Client: The target is an archaeal uroporphyrinogen decarboxylase (URO-D) domain-containing protein.

Target sequence: MFPYVMMGGIDKFSIALYLNARFAERVIKMFAVVEIKIAKNMIDRGVDIIYESDDIAGKDGPFFPLRIYKKYIWPPIKKVVDMCHKRDIPYIKHSDGDLMPILDEFIKFCGFDVLNPIEPQVMDLGEVKRRYGRRIALQGNVDCTWVLPYGTEEDVRRDVRRAIDQGAKGGGFILAESNSMHPNVKFENILIYVDEGKKYGRYPCGKVEAES

Starting minibinder: MSMIFIKSDRRSDDEPDPPGVEVVVWVDPATGSVSPGVVLSDPDNPDRRTIRRTVLLPDGEEVDVVLNIPRRRR

Consultant: Every structure and binding outcome here is a prediction, with nothing measured.

Client: What does I4R/R48E do? Binder Ile4 pairs its backbone with target Tyr51, while binder Arg48 hydrogen-bonds to the target's Gly133 and Gly170 backbones, near Lys129.

Consultant: It brings a large predicted loss, with no reliable placement of the binder. Glutamate might suit Lys129, but cannot donate arginine's hydrogen bonds. Either substitution could be responsible.

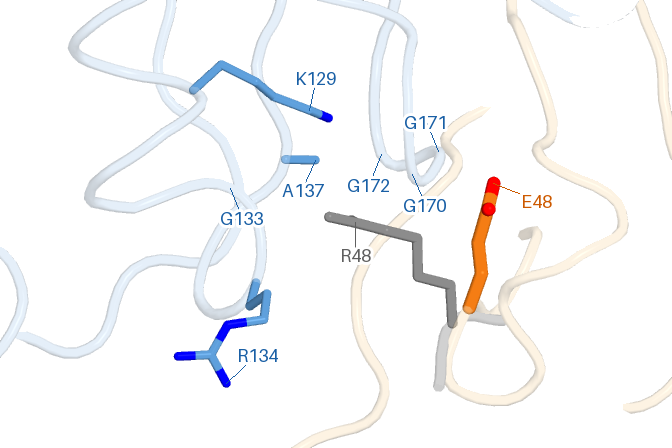
R48E near target Lys129, Gly133 and Gly170, with the old side chain gray, the new one orange and target residues blue. In every panel, a dashed line is a polar contact in that particular model; the discussion ignores those that don't recur across predictions.

Client: And W26F/N68D? Trp26 rests against target Tyr51 and Ile92, and Asn68 bonds to target Gly172's backbone.

Consultant: Again the predicted loss is large. Phe26 shifts toward target Gln139 and Ile174, while Asp68 keeps its bond. Altered packing or the added charge may be costly.

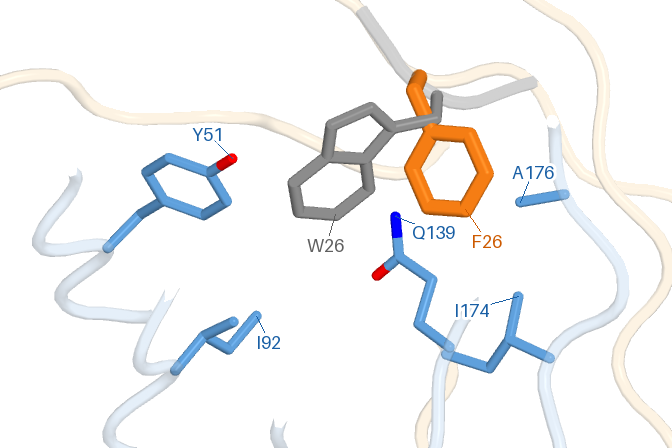
W26F with target Tyr51, Ile92, Gln139 and Ile174.

Client: How about I4M/L67P? Ile4 makes that backbone pairing, and Leu67 nestles among target Pro90, Ile92 and Val114.

Consultant: This mutant suffers a large predicted loss, and its position becomes uncertain. Proline lacks a backbone NH and may disrupt its strand, though Met4 could contribute.

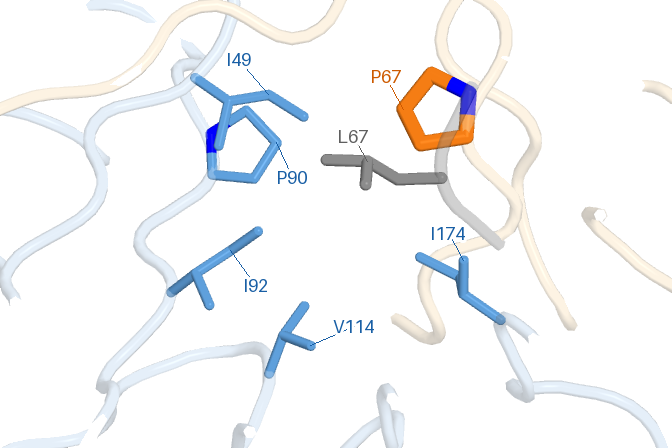
L67P with target Pro90, Ile92 and Val114.

Client: What about G20L/P70L? Gly20 grazes target Tyr203, and Pro70 lies against target Arg135 and Ile136.

Consultant: A large predicted loss follows, without a dependable complex. Glycine and proline have unusual backbone preferences that leucine may not reproduce.

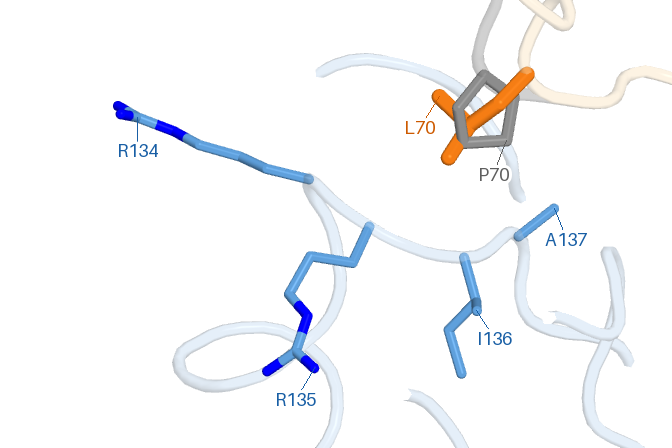
P70L beside target Arg135 and Ile136.

Client: Take K7R/N68D. Lys7 bonds to target Arg45's backbone and touches Gly46 and Val47; Asn68 bonds to target Gly172.

Consultant: That is a clear predicted loss. Arg7 only skims the surface, and binder Arg11 loses its salt bridge to target Asp48. Asp68 keeps its contact, but appearing in another losing mutant makes it suspect.

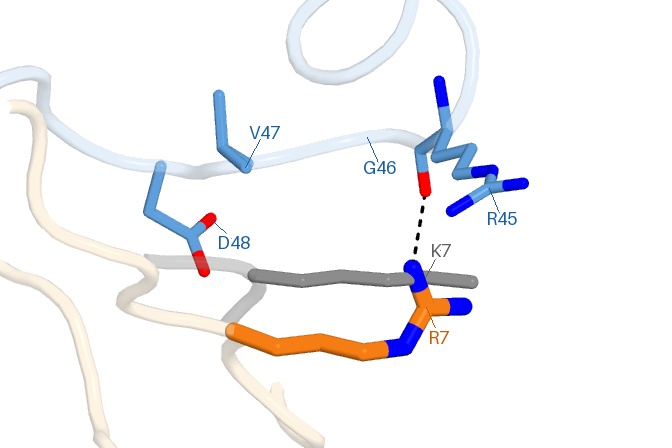
K7R alongside target Arg45, Gly46, Val47 and Asp48.

Client: And S2N/R72K? Ser2 hydrogen-bonds with target Met1, Ser53 and Asp54; Arg72 forms salt bridges with target Asp88 and Asp113.

Consultant: Predicted binding is essentially unchanged. Asn2 still bonds to Ser53 and Asp54, while Lys72 holds no lasting contact. Those salt bridges may be dispensable, or offset by binder Met1's new contacts.

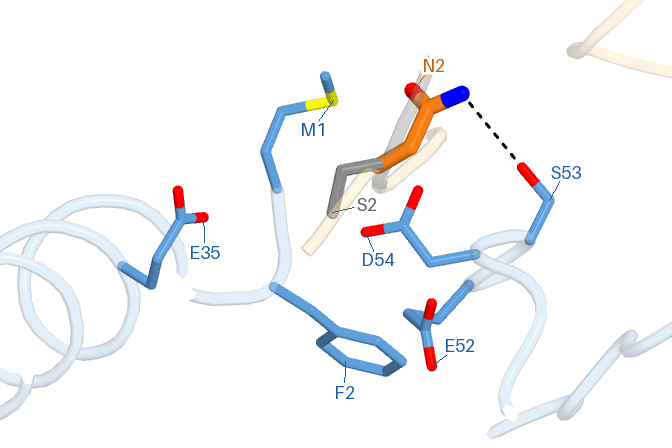
S2N near target Met1, Ser53 and Asp54.

Client: What of D42S/R72K? Asp42 sits against target Gly170 and Tyr203, and Arg72 has those same bridges.

Consultant: Here there is a plain predicted loss. Lys72 again disengages, Ser42 merely brushes target Gly171, and binder Pro43 leaves Tyr203. Since R72K was tolerated before, loosening this loop is the likelier cause.

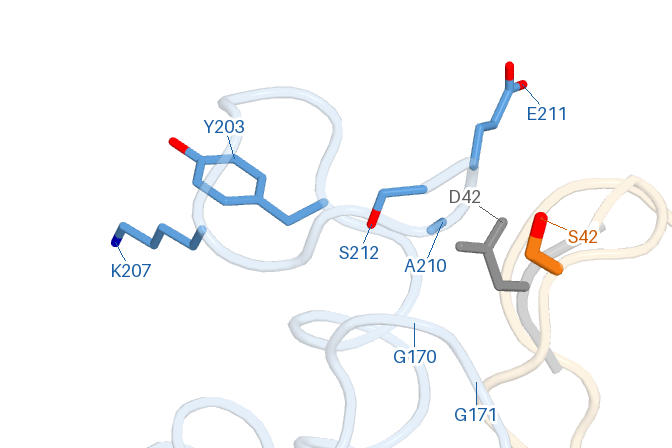
D42S with target Gly170, Gly171 and Tyr203.

Client: How does R11K/S33A fare? Arg11 pairs with target Asp48, and Ser33 lightly touches target Met181.

Consultant: The prediction hardly moves. Lysine preserves the salt bridge, suggesting either positive side chain serves, and Ala33 gives up only a marginal contact.

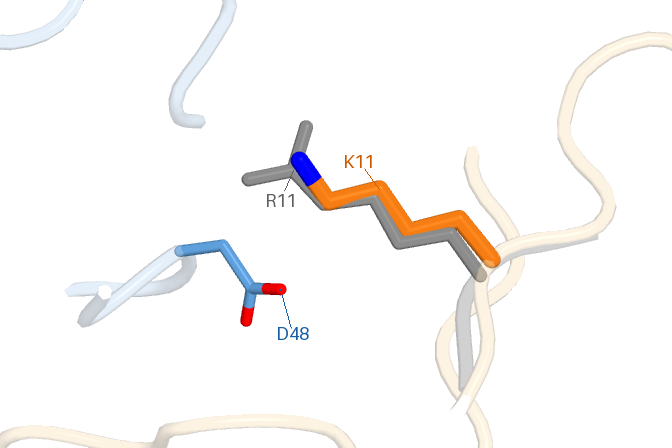
R11K beside target Asp48.

Client: And S2H/S33K, replacing the serines by target Asp54 and Met181?

Consultant: Neither a predicted gain nor a loss emerges. His2 retains the backbone bond to target Ser53, which may matter more than its side chain. Lys33 scarcely reaches target Glu177.

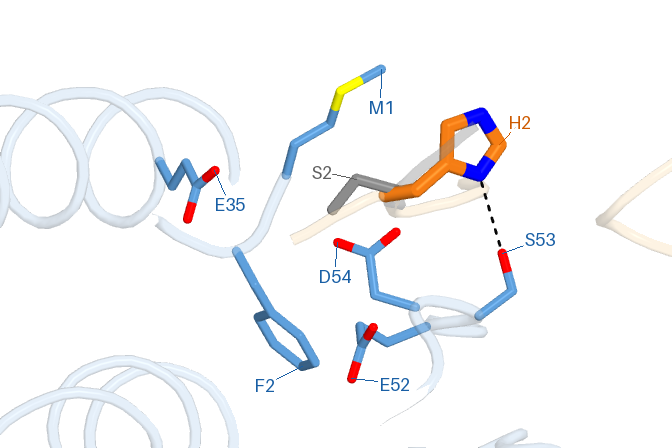
S2H near target Met1, Ser53 and Asp54.

Client: What about A30R/V39T? Ala30 has no regular target partner, while Val39 touches target Ile174.

Consultant: This gives a clear predicted gain and becomes the parent sequence. Thr39, shaped much like valine, still meets Ile174, and Arg30 has no settled partner. The contacts don't explain the improvement.

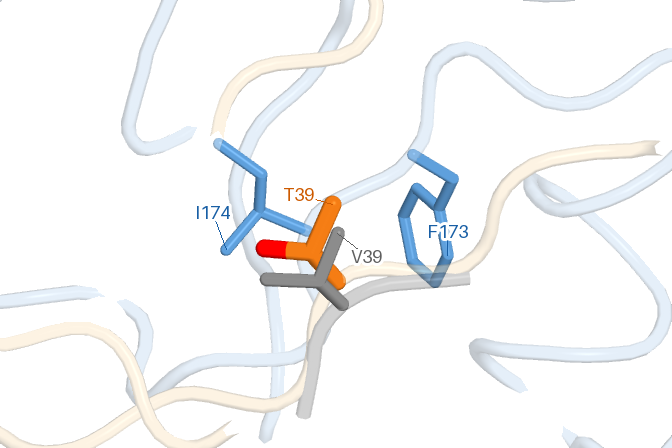
V39T with target Phe173 and Ile174.

Client: From there, what does W26V/R53Y do? Trp26 now only grazes target Tyr51. Arg53 forms a salt bridge with target Asp48 and bonds to the Asp48 and Asp88 backbones.

Consultant: Another clear predicted gain results, and both substitutions are kept. Val26 contacts target Gln139 and Ala176, while Tyr53 covers Asp48, Ile49 and Pro90. The ring's nonpolar packing may outweigh the lost charge pair, though valine could equally be helping.

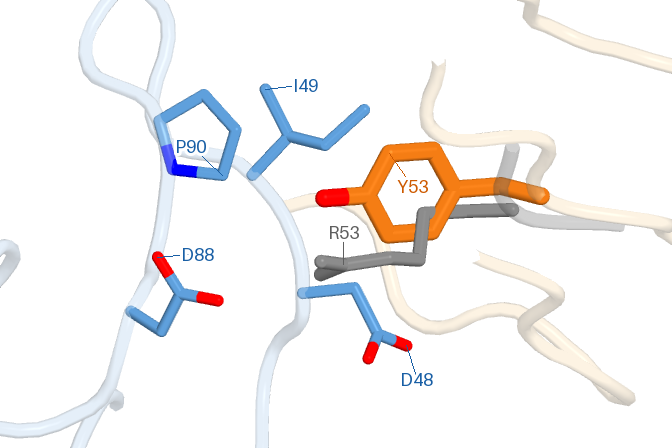
R53Y among target Asp48, Ile49, Asp88 and Pro90.

Client: And D28N/I69N? Asp28 hydrogen-bonds to target Ser180, and Ile69 loosely borders target Pro90, Asp113, Val114 and Ala137.

Consultant: The predicted loss is large, leaving no trustworthy binding arrangement. Asparagine may accept Ser180's bond less well, or be too polar for position 69's largely hydrophobic surroundings.

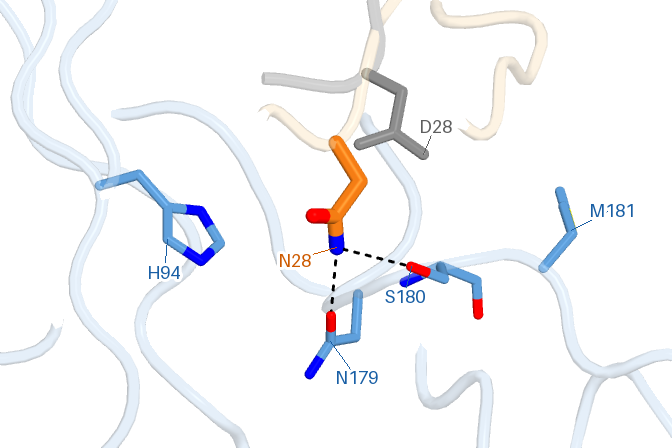
D28N near target His94, Asn179 and Ser180.

Client: How about I4L/K7R? Ile4 still pairs with target Tyr51, and Lys7 now engages target Gly46 and Asp48.

Consultant: It comes out level in the predictions. Leu4 keeps the backbone pairing, while Arg7 makes only glancing contact. That adds suspicion to N68D in the earlier mutant, although the parent sequence differs.

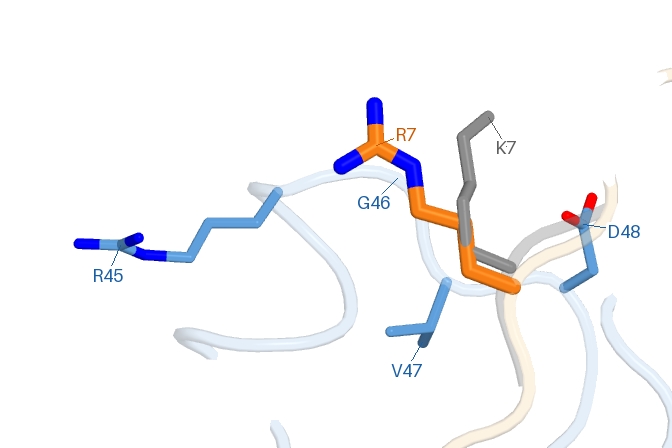
K7R next to target Arg45, Gly46 and Asp48.

Client: What happens with T39V/R49F? Thr39 touches target Ile174, and Arg49 forms a salt bridge with target Asp88.

Consultant: We see a large predicted loss, with no credible docked structure. Valine was compatible with the starting interface, so phenylalanine replacing a charge partner beside acidic residues seems the likelier cause.

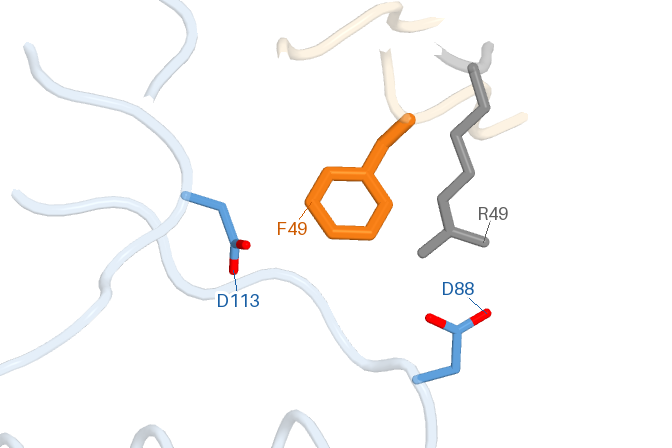
R49F, laid onto the earlier design's pose, near target Asp88 and Asp113.

Client: And P19N/V34L? Neither old residue touches the target consistently.

Consultant: The pair earns a clear predicted gain and joins the parent sequence. Asn19 lies against target Arg202 and makes a backbone bond with Tyr203, plausibly because it has the NH proline lacks. Binder Leu40 and Pro43 regain Tyr203, and Arg30 reaches target Asn179. Leu34 stays off the interface but could help indirectly.

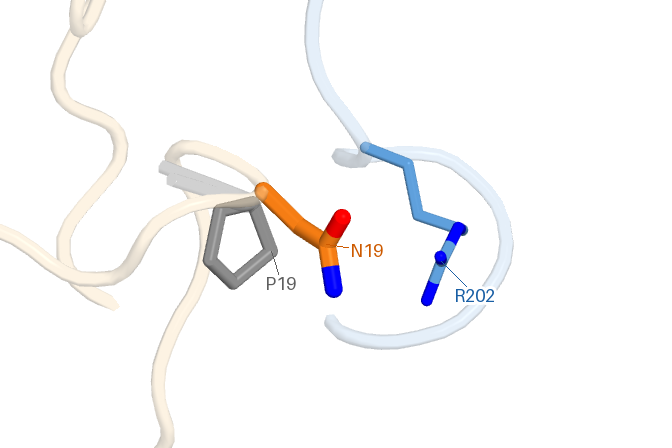
P19N beside target Arg202.

Client: What about I4L/V23E? Ile4 pairs with target Tyr51, and Val23 rests on target Val194 and Lys198.

Consultant: There is no appreciable predicted change. Leu4 adds packing against Tyr51 and Glu23 bridges to Lys198, but binder Asn19 and Pro29 lose backbone bonds to the target, perhaps cancelling the benefit.

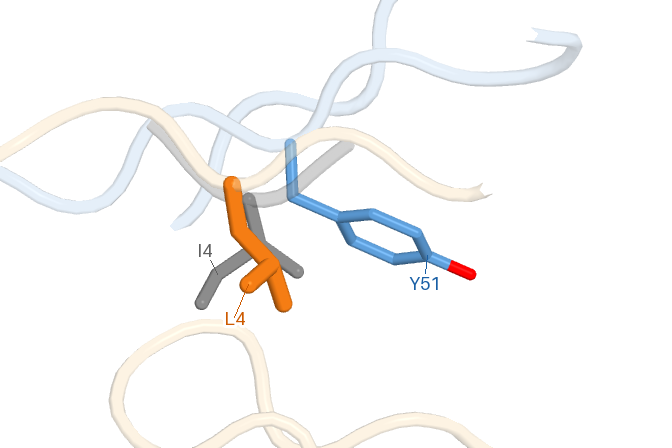
I4L beside target Tyr51.

Client: Which design is best overall?

Consultant: The one carrying P19N/W26V/A30R/V34L/V39T/R53Y, a large predicted gain over the start, with a confidently modelled interface.

Final sequence: MSMIFIKSDRRSDDEPDPNGVEVVVVVDPRTGSLSPGVTLSDPDNPDRRTIRYTVLLPDGEEVDVVLNIPRRRR

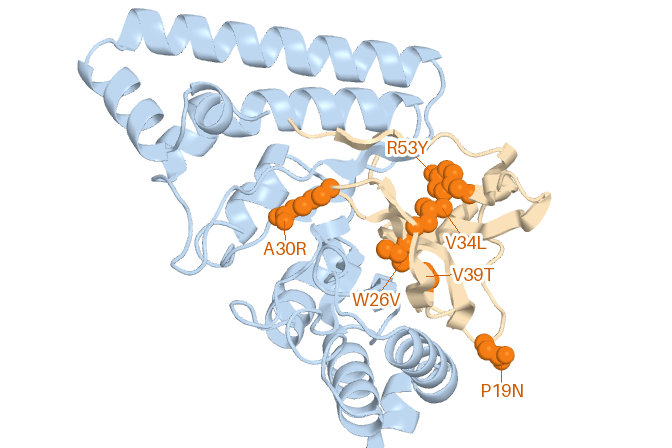
The final complex, with the target pale blue, the binder pale orange and side chains that differ from the start as orange spheres.

Client: So what does this target want from a binder?

Consultant: The predictions favor backbone pairing backed by hydrophobic side chains. Binder residues 2 to 6 run along target Asp48 to Ser53, with Met3 and Phe5 against Ile38 and Ala39. Binder Val38 and Leu40 pair with the target's stretch from Gly172 to Leu175, and Leu40 also nestles against Ile164 and Ala168.

Around that core, the favored design has a small hydrophobic residue at 26, an aromatic at 53 over target Ile49 and Pro90, and a backbone donor at 19. Its polar contacts include binder Asp28 with target Ser180, Arg30 with Asp55 and Asp96, Asp42 with Tyr203, Arg48 with the Gly133 and Gly170 backbones, and Arg49 with Asp88.

Binder positions 2 and 33 appear tolerant. The predictions argue against proline at 67, leucine at 20 or 70, polarity at 69, aspartate at 68, and stripping or reversing the charges at 28, 42, 48 and 49. All substitutions came in pairs, so each individual preference remains an inference.